The surface this antibody covers lies near the C-terminal end of its target, a bacteriophage lambda head decoration protein D from Pseudoalteromonas. It combines a very short helix, the loops on either side, and strands bearing hydrophobic side chains. The structures and binding outcomes described here are all computed, and none comes from an assay.

Target sequence: MANPGFIKNFRTDAVIDPYRIVAFDSAADFSVDQSAGVADPIAGLSEHGSSNGNTEMRCDVVMDQTGNVEYGGDVATGDVLVSDADGKAVAFSKAGYVEDAEVWALGIALESGKLGTIGSTTISPFLIVK

Starting heavy and light variable domains: VH: EVKLEESGGGLVQPGGSMKLSCAASGFTKNDQFRDWVRQSPEKGLEWVAEIISYGDVQAIHYAESVKGRFTVSRDDSKSSVYLQMNSLRAEDTGIYYCSGGTGKYWGQGTLVTVSA VL: QVVLTQSPGIMSASPGEKVTITCSASSSLDRVYWFQQKPGTSPKLWIYSTSKLASGVPARFRGSGSGTSYSLTISRMEAEDAATYYCQQEDSYPYTFGGGTKLEIK

Predicted complex (target, then binder):
């Protein structure tokens, strides 16, 4: 049926895996990379990953409403989700960051899961300032 | 200067209800977190609830002992967080603190006494 | 939930003595927080991220530990250090506190 969220095609210079958090690349307009951590402003989620082309790779990014993401640790429903170094979603923990750290959150987990699970989440990026 | 001030405590009978308020001022950052923590001689410090908010996005967690009876809400226009407490029990008696800035700031506390 | 067990529950120390308060966790943690509370006042953040002193905390205080074992140490007890100290974890919900250690001056 109809897509539940807005999907935009972006350029990328690197491989983006399926079900990963995708971050804006400030080097060029409409460019993204797989998220490398909490400091990267979030564009959304990759569901299919990047595709190869002759001159550049492309990636469809689900930018709002809901999407699916691979968990990089154990997640409970209602947890605030942030990116690990591989662009997987992990639960935000206040203990994990220094005072005044700025952390990009993806959204709120809609379902629980263990490390490696593909889970459903809202896509509502926001900045947490610890 | 960041200030947190709790209000709304008092004496209530078991089964009753009460609403606590936590008014905040002076935050320039780290105002996304509010925690309710209570203290009694029997149990010491006990975490009650947390709200993390940014605009319309909210994440709320409760201690198991209060789930279904307590509700946290936030009104950004008044810089206030509320704790609605229903079906109160004697073991809910204690001083209720509002904490912000991830534990850096605490109000003075408000006493809640649940007694027949 | 993670249970934090503090030891001792109560202790006394003379001025100048080294004081060590422990906090044992029922499962491994990344870090703990310590709060100081004096009678009639709110808790104060004292040590955060296991070992970092909060603003205004004297250098005679030290936090240490990892995994399931954490401690707060005062190198030389002073009268003003008499208070109750609580450890706390925020690694997982529900957040939990230790039962407290009441430190008295002899």

Numbering runs sequentially along each chain, without an antibody scheme. At the start, the target's helical K94 forms salt bridges with heavy D35, heavy E50 and light E90, while heavy F33, heavy T102 and light Y95 lie against it. Heavy Q32 hydrogen-bonds to the backbone of the target's L127 and V129. Each round is compared with the parent sequence, the best design up to that point.

The first round swaps F to Y at heavy position 33 and Y to F at light position 95, and the predicted effect is negative. Both original rings touch the target's K94, and heavy F33 also meets F92 and I128. One swap adds a hydroxyl and the other removes one, but the variant cannot be placed reliably, and either could be responsible.

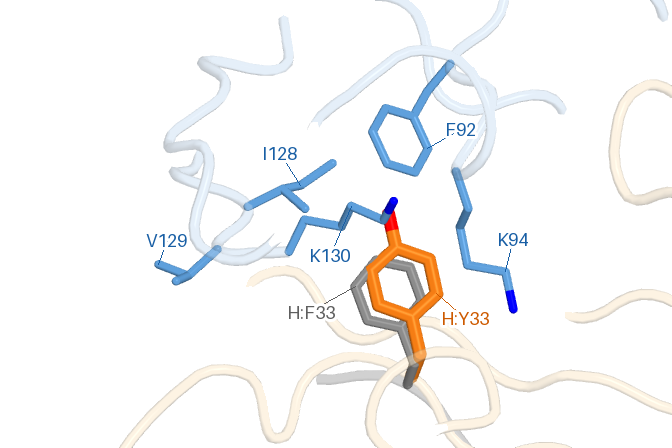
Heavy F33Y overlaid on the parent pose near the target's F92, K94 and I128, with the old side chain gray, the new one orange and target residues blue. The close-ups each come from a single predicted structure, whose polar contacts are dashed; the discussion ignores those that don't recur across predictions.

Next come I to P at heavy position 52 and Y to H at light position 33. By the model, this variant is much less likely to bind. Heavy I52 only grazes the target's V80, and light Y33 its K94, A95 and K130. The variant has no dependable pose; proline may distort CDR-H2, though the pair cannot be separated.

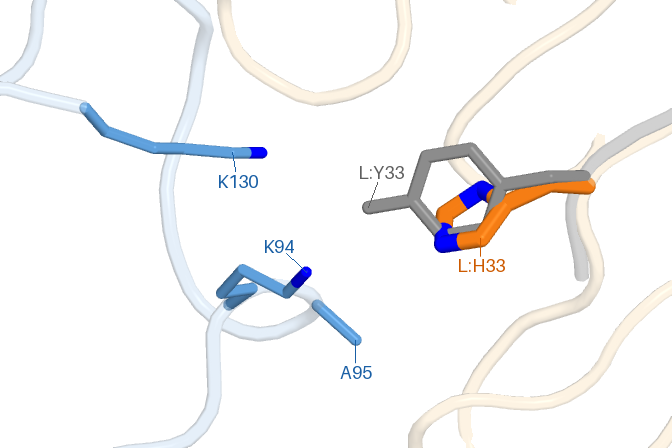
Light Y33H overlaid on the parent pose, with the target's K94, A95 and K130.

Round three swaps Y to V at heavy position 54 and is predicted to boost binding greatly. This CDR-H2 residue rests against the target's F126 both before and after, and light E90 gains close contact with K94. A compact hydrophobic group may let the domains settle better, although the contacts hardly explain so large a gain. This variant becomes the parent sequence.

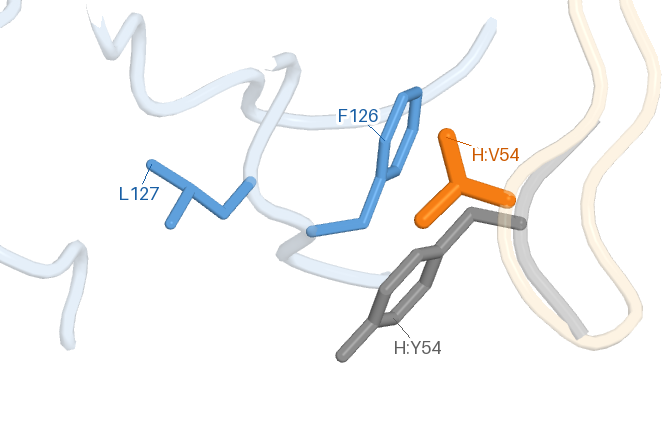
Heavy Y54V beside the target's F126 and L127.

With D to A at light position 30 and R to K at light position 31, the design is predicted to bind far more weakly. Position 30 remains peripheral. The lysine keeps arginine's hydrogen bond to the target's A95 backbone and adds one to Y97, but brings its positive charge near K130. Elsewhere, heavy K29 loses a salt bridge to the target's D100, heavy I52 leaves F92, and light E90 loses a backbone bond to A95. Repulsion may contribute, but neither swap is tested alone.

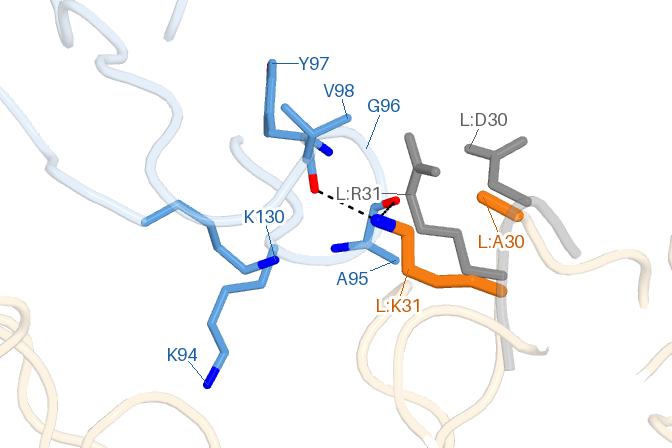
Light D30A and R31K with the target's A95, Y97 and K130.

Swapping F to R at heavy position 33 has a strongly negative predicted effect. The phenylalanine sits among the target's F92, K94 and I128, whereas the arginine variant finds no clear binding position. A charged group probably suits neither these greasy neighbours nor the nearby lysine.

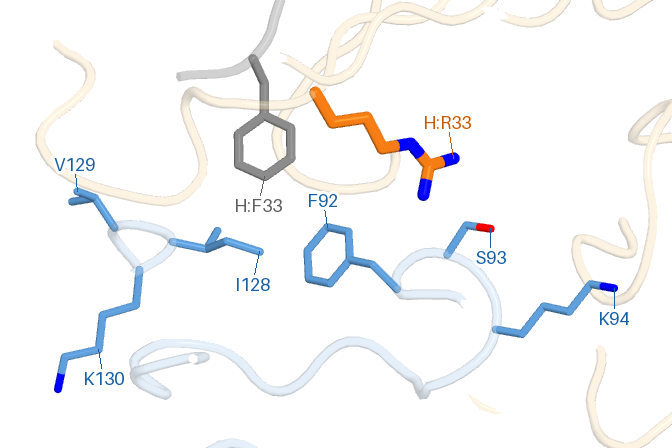
Heavy F33R among the target's F92, K94 and I128.

Round six, D to L at light position 30, is predicted to diminish binding. Both side chains merely brush the target's A95 and G96, so leucine adds no real packing. Light E90 loses its close fit against K94 and its backbone bond to A95, suggesting an indirect effect on how the light chain sits.

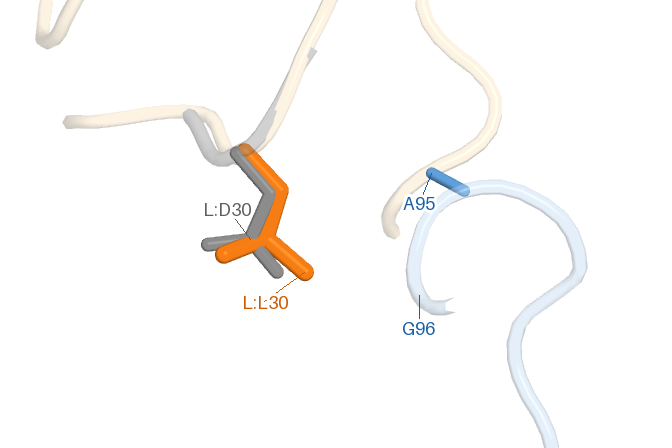
Light D30L near the target's A95 and G96.

R to E at light position 31 leaves predicted binding about the same. Glutamate still lies against the target's A95 and forms a salt bridge with K130, but both this position and light E90 lose hydrogen bonds to the A95 backbone. The gain and losses plausibly cancel, and the parent sequence keeps arginine.

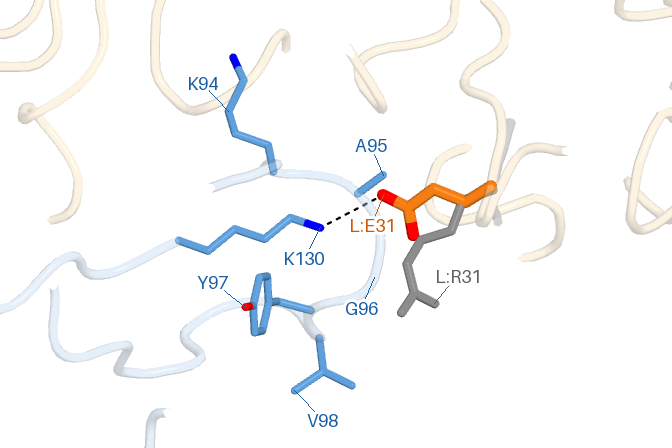
Light R31E with the target's A95 and K130.

Round eight pairs K to Y at heavy position 29 with T to Y at heavy position 102, and the model makes binding far less likely. In the parent sequence, heavy K29 pairs with the target's D100, and T102 in CDR-H3 nestles against K94 and K130. No reliable complex emerges. Losing the charge pair or crowding the lysines could each explain it.

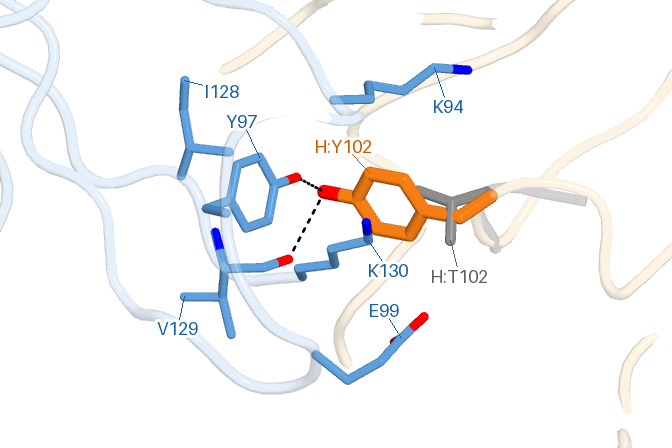
Heavy T102Y near the target's K94 and K130.

Round nine combines V to I at heavy position 57 with D to N at light position 91, and is predicted to bind much more tightly. The longer heavy side chain keeps the target's F126 and trades I108 for S124. Light 91 drops its charge and its contact with A95 but retains its backbone bond to S93. Light D30 now lies against the target's G96, and light R31 hydrogen-bonds to that residue's backbone. The credit cannot be divided, and both swaps enter the parent sequence.

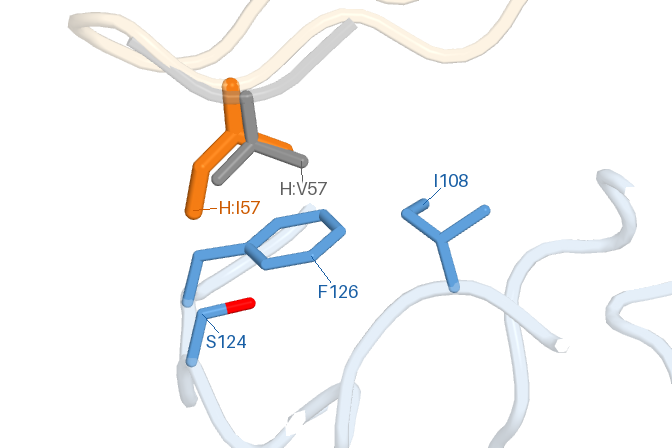
Heavy V57I with the target's I108, S124 and F126.

Q to I at heavy position 32, together with F to V at heavy position 33, is predicted to diminish binding sharply. Isoleucine has no amide to reproduce glutamine's bonds to the target's L127 and V129 backbone, and valine is probably too short to span F92, K94 and I128. The model cannot settle on a pose.

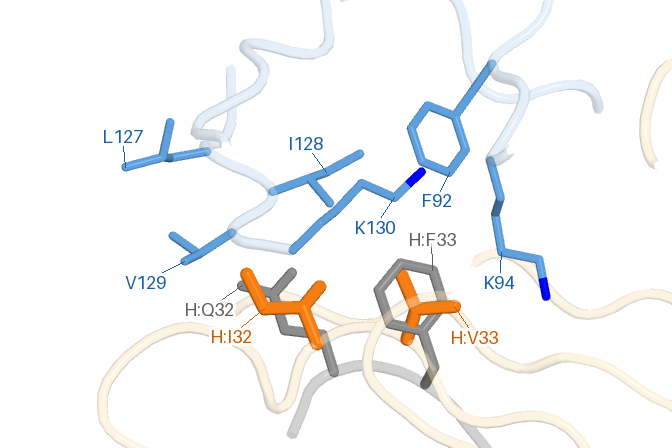
Heavy Q32I and F33V with the target's F92, L127, I128 and V129.

For E to D at light position 90 with Y to L at light position 95, the predicted effect is heavily negative. Both original CDR-L3 residues hold the target's K94, one by a salt bridge and one with its ring. The variant's placement is uncertain. A shorter acid may not reach, and leucine offers no flat face.

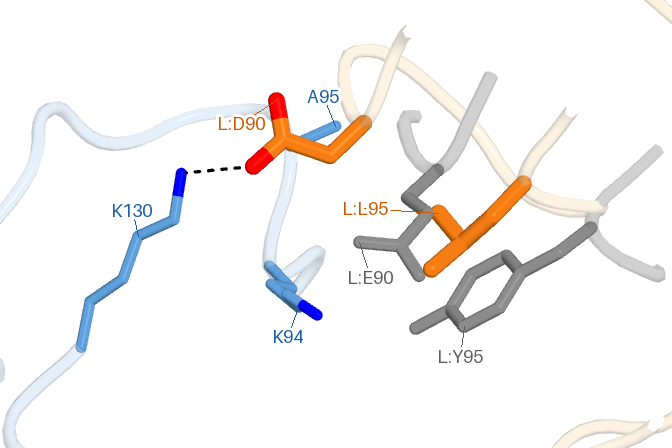
Light E90D and Y95L around the target's K94.

Round twelve swaps Y to H at light position 95 alone, and the variant is predicted to bind much more weakly. Histidine only skims the target's K94, and light D30 and R31 lose their contacts with G96. The larger ring seems to support the lysine and help seat the light chain.

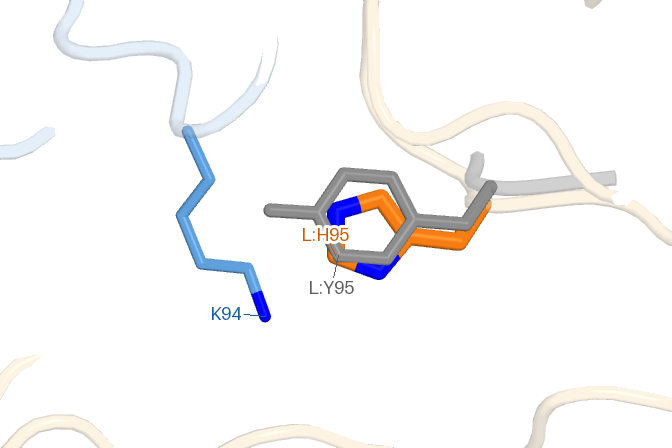
Light Y95H beside the target's K94.

A to Y at heavy position 59 makes binding much less likely, by the model. Alanine lies just within reach of the target's G78, V80 and I108, and with tyrosine no trustworthy pose is found. There is probably too little room for a ring.

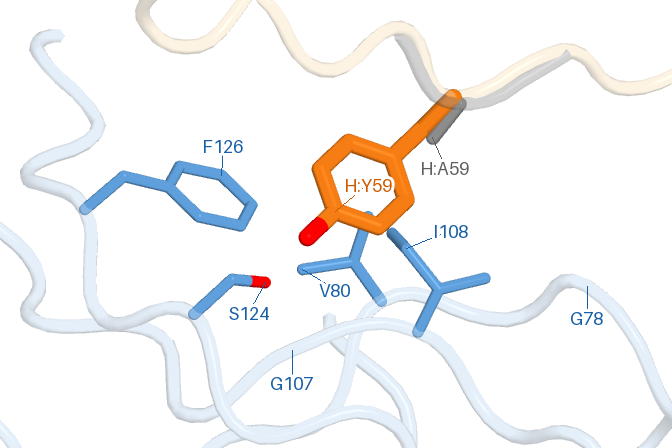
Heavy A59Y overlaid on the parent pose, near the target's G78, V80 and I108.

Round fourteen brings D to K at light position 30 and N to Y at light position 91, with a large negative predicted effect. Tyrosine preserves the backbone bond to the target's S93 and adds contact with A95, while lysine gives up G96 and finds no lasting partner. That loss may matter, though the bulkier tyrosine could share the blame.

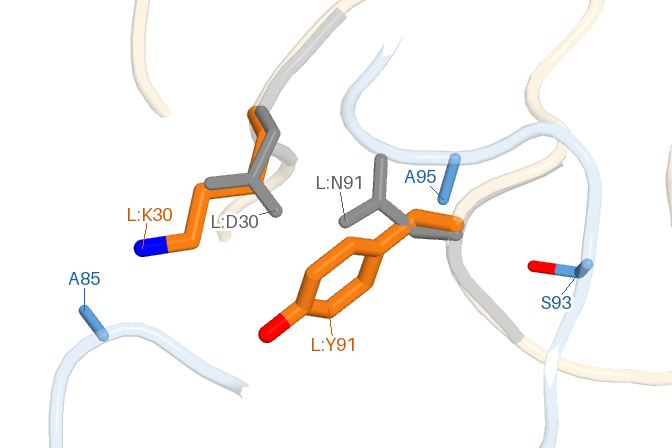
Light D30K and N91Y, with the parent overlaid on the new pose, near the target's S93 and A95.

F to L at heavy position 33 and D to Q at light position 30 are together predicted to diminish binding severely. The original residues meet the target's F92, K94 and I128, and its G96, respectively; the variant's contacts cannot be read with confidence. Hydrophobicity alone may not replace the ring, but the glutamine clouds that inference.

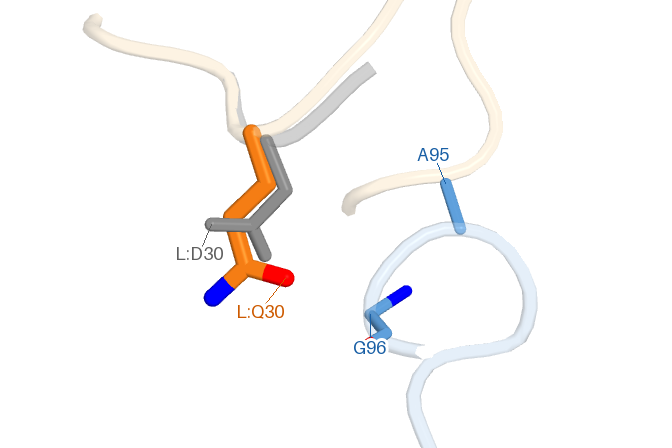
Light D30Q overlaid on the parent pose, near the target's A95 and G96.

With D to T at light position 30 and Y to V at light position 95, predicted binding is far weaker. Threonine trades contact with the target's G96 for a hydrogen bond to the A95 backbone, while valine scarcely reaches K94. Light R31 loses its bond to G96. Heavy E50 gains contact with K94, and light E90 gains contact with A95 and a salt bridge to K130, yet these additions evidently fail to compensate.

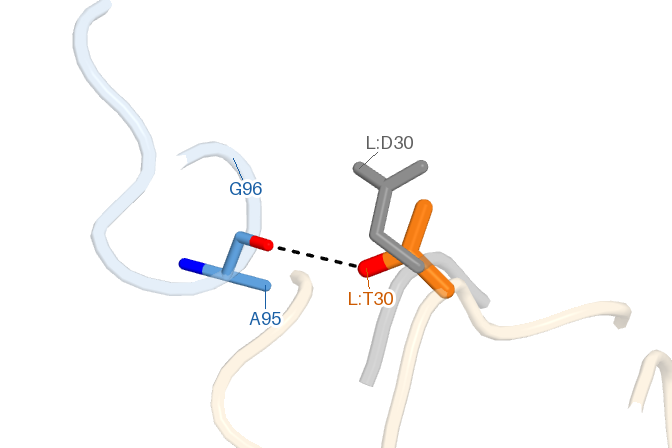
Light D30T beside the target's A95 and G96.

The best design overall comes from round nine. It carries heavy V54, heavy I57 and light N91, has a confidently modelled interface, and is predicted to bind much more tightly than the start.

Final sequence: VH: EVKLEESGGGLVQPGGSMKLSCAASGFTKNDQFRDWVRQSPEKGLEWVAEIISVGDIQAIHYAESVKGRFTVSRDDSKSSVYLQMNSLRAEDTGIYYCSGGTGKYWGQGTLVTVSA VL: QVVLTQSPGIMSASPGEKVTITCSASSSLDRVYWFQQKPGTSPKLWIYSTSKLASGVPARFRGSGSGTSYSLTISRMEAEDAATYYCQQENSYPYTFGGGTKLEIK

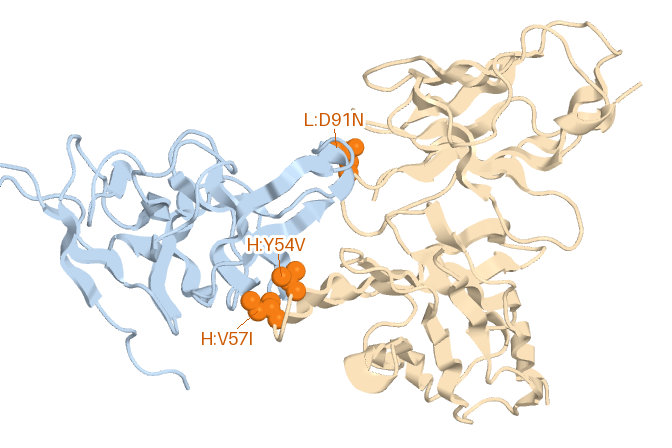
The whole final complex, with the target pale blue, the binder pale orange and side chains that differ from the start as orange spheres.

The predictions favor a binder that surrounds the target's K94, with acids at heavy 35, heavy 50 and light 90, phenylalanine at heavy 33 and tyrosine at light 95. Every variant that replaces either ring fares worse, although most carry a second swap. The best design also keeps glutamine at heavy 32 to bond with the target's strand backbone, and a small threonine at heavy 102.

Against the target's F126, the predictions favor branched aliphatic side chains: valine at heavy 54 and, with less certain credit, isoleucine at heavy 57 alongside asparagine at light 91. Beside the target's helix, no tested replacement improves on aspartate at light 30, while light 31 accepts arginine or glutamate. They argue against a positive charge at heavy 33, a bulky ring at heavy 59, and smaller side chains at light 95, even when new contacts appear elsewhere.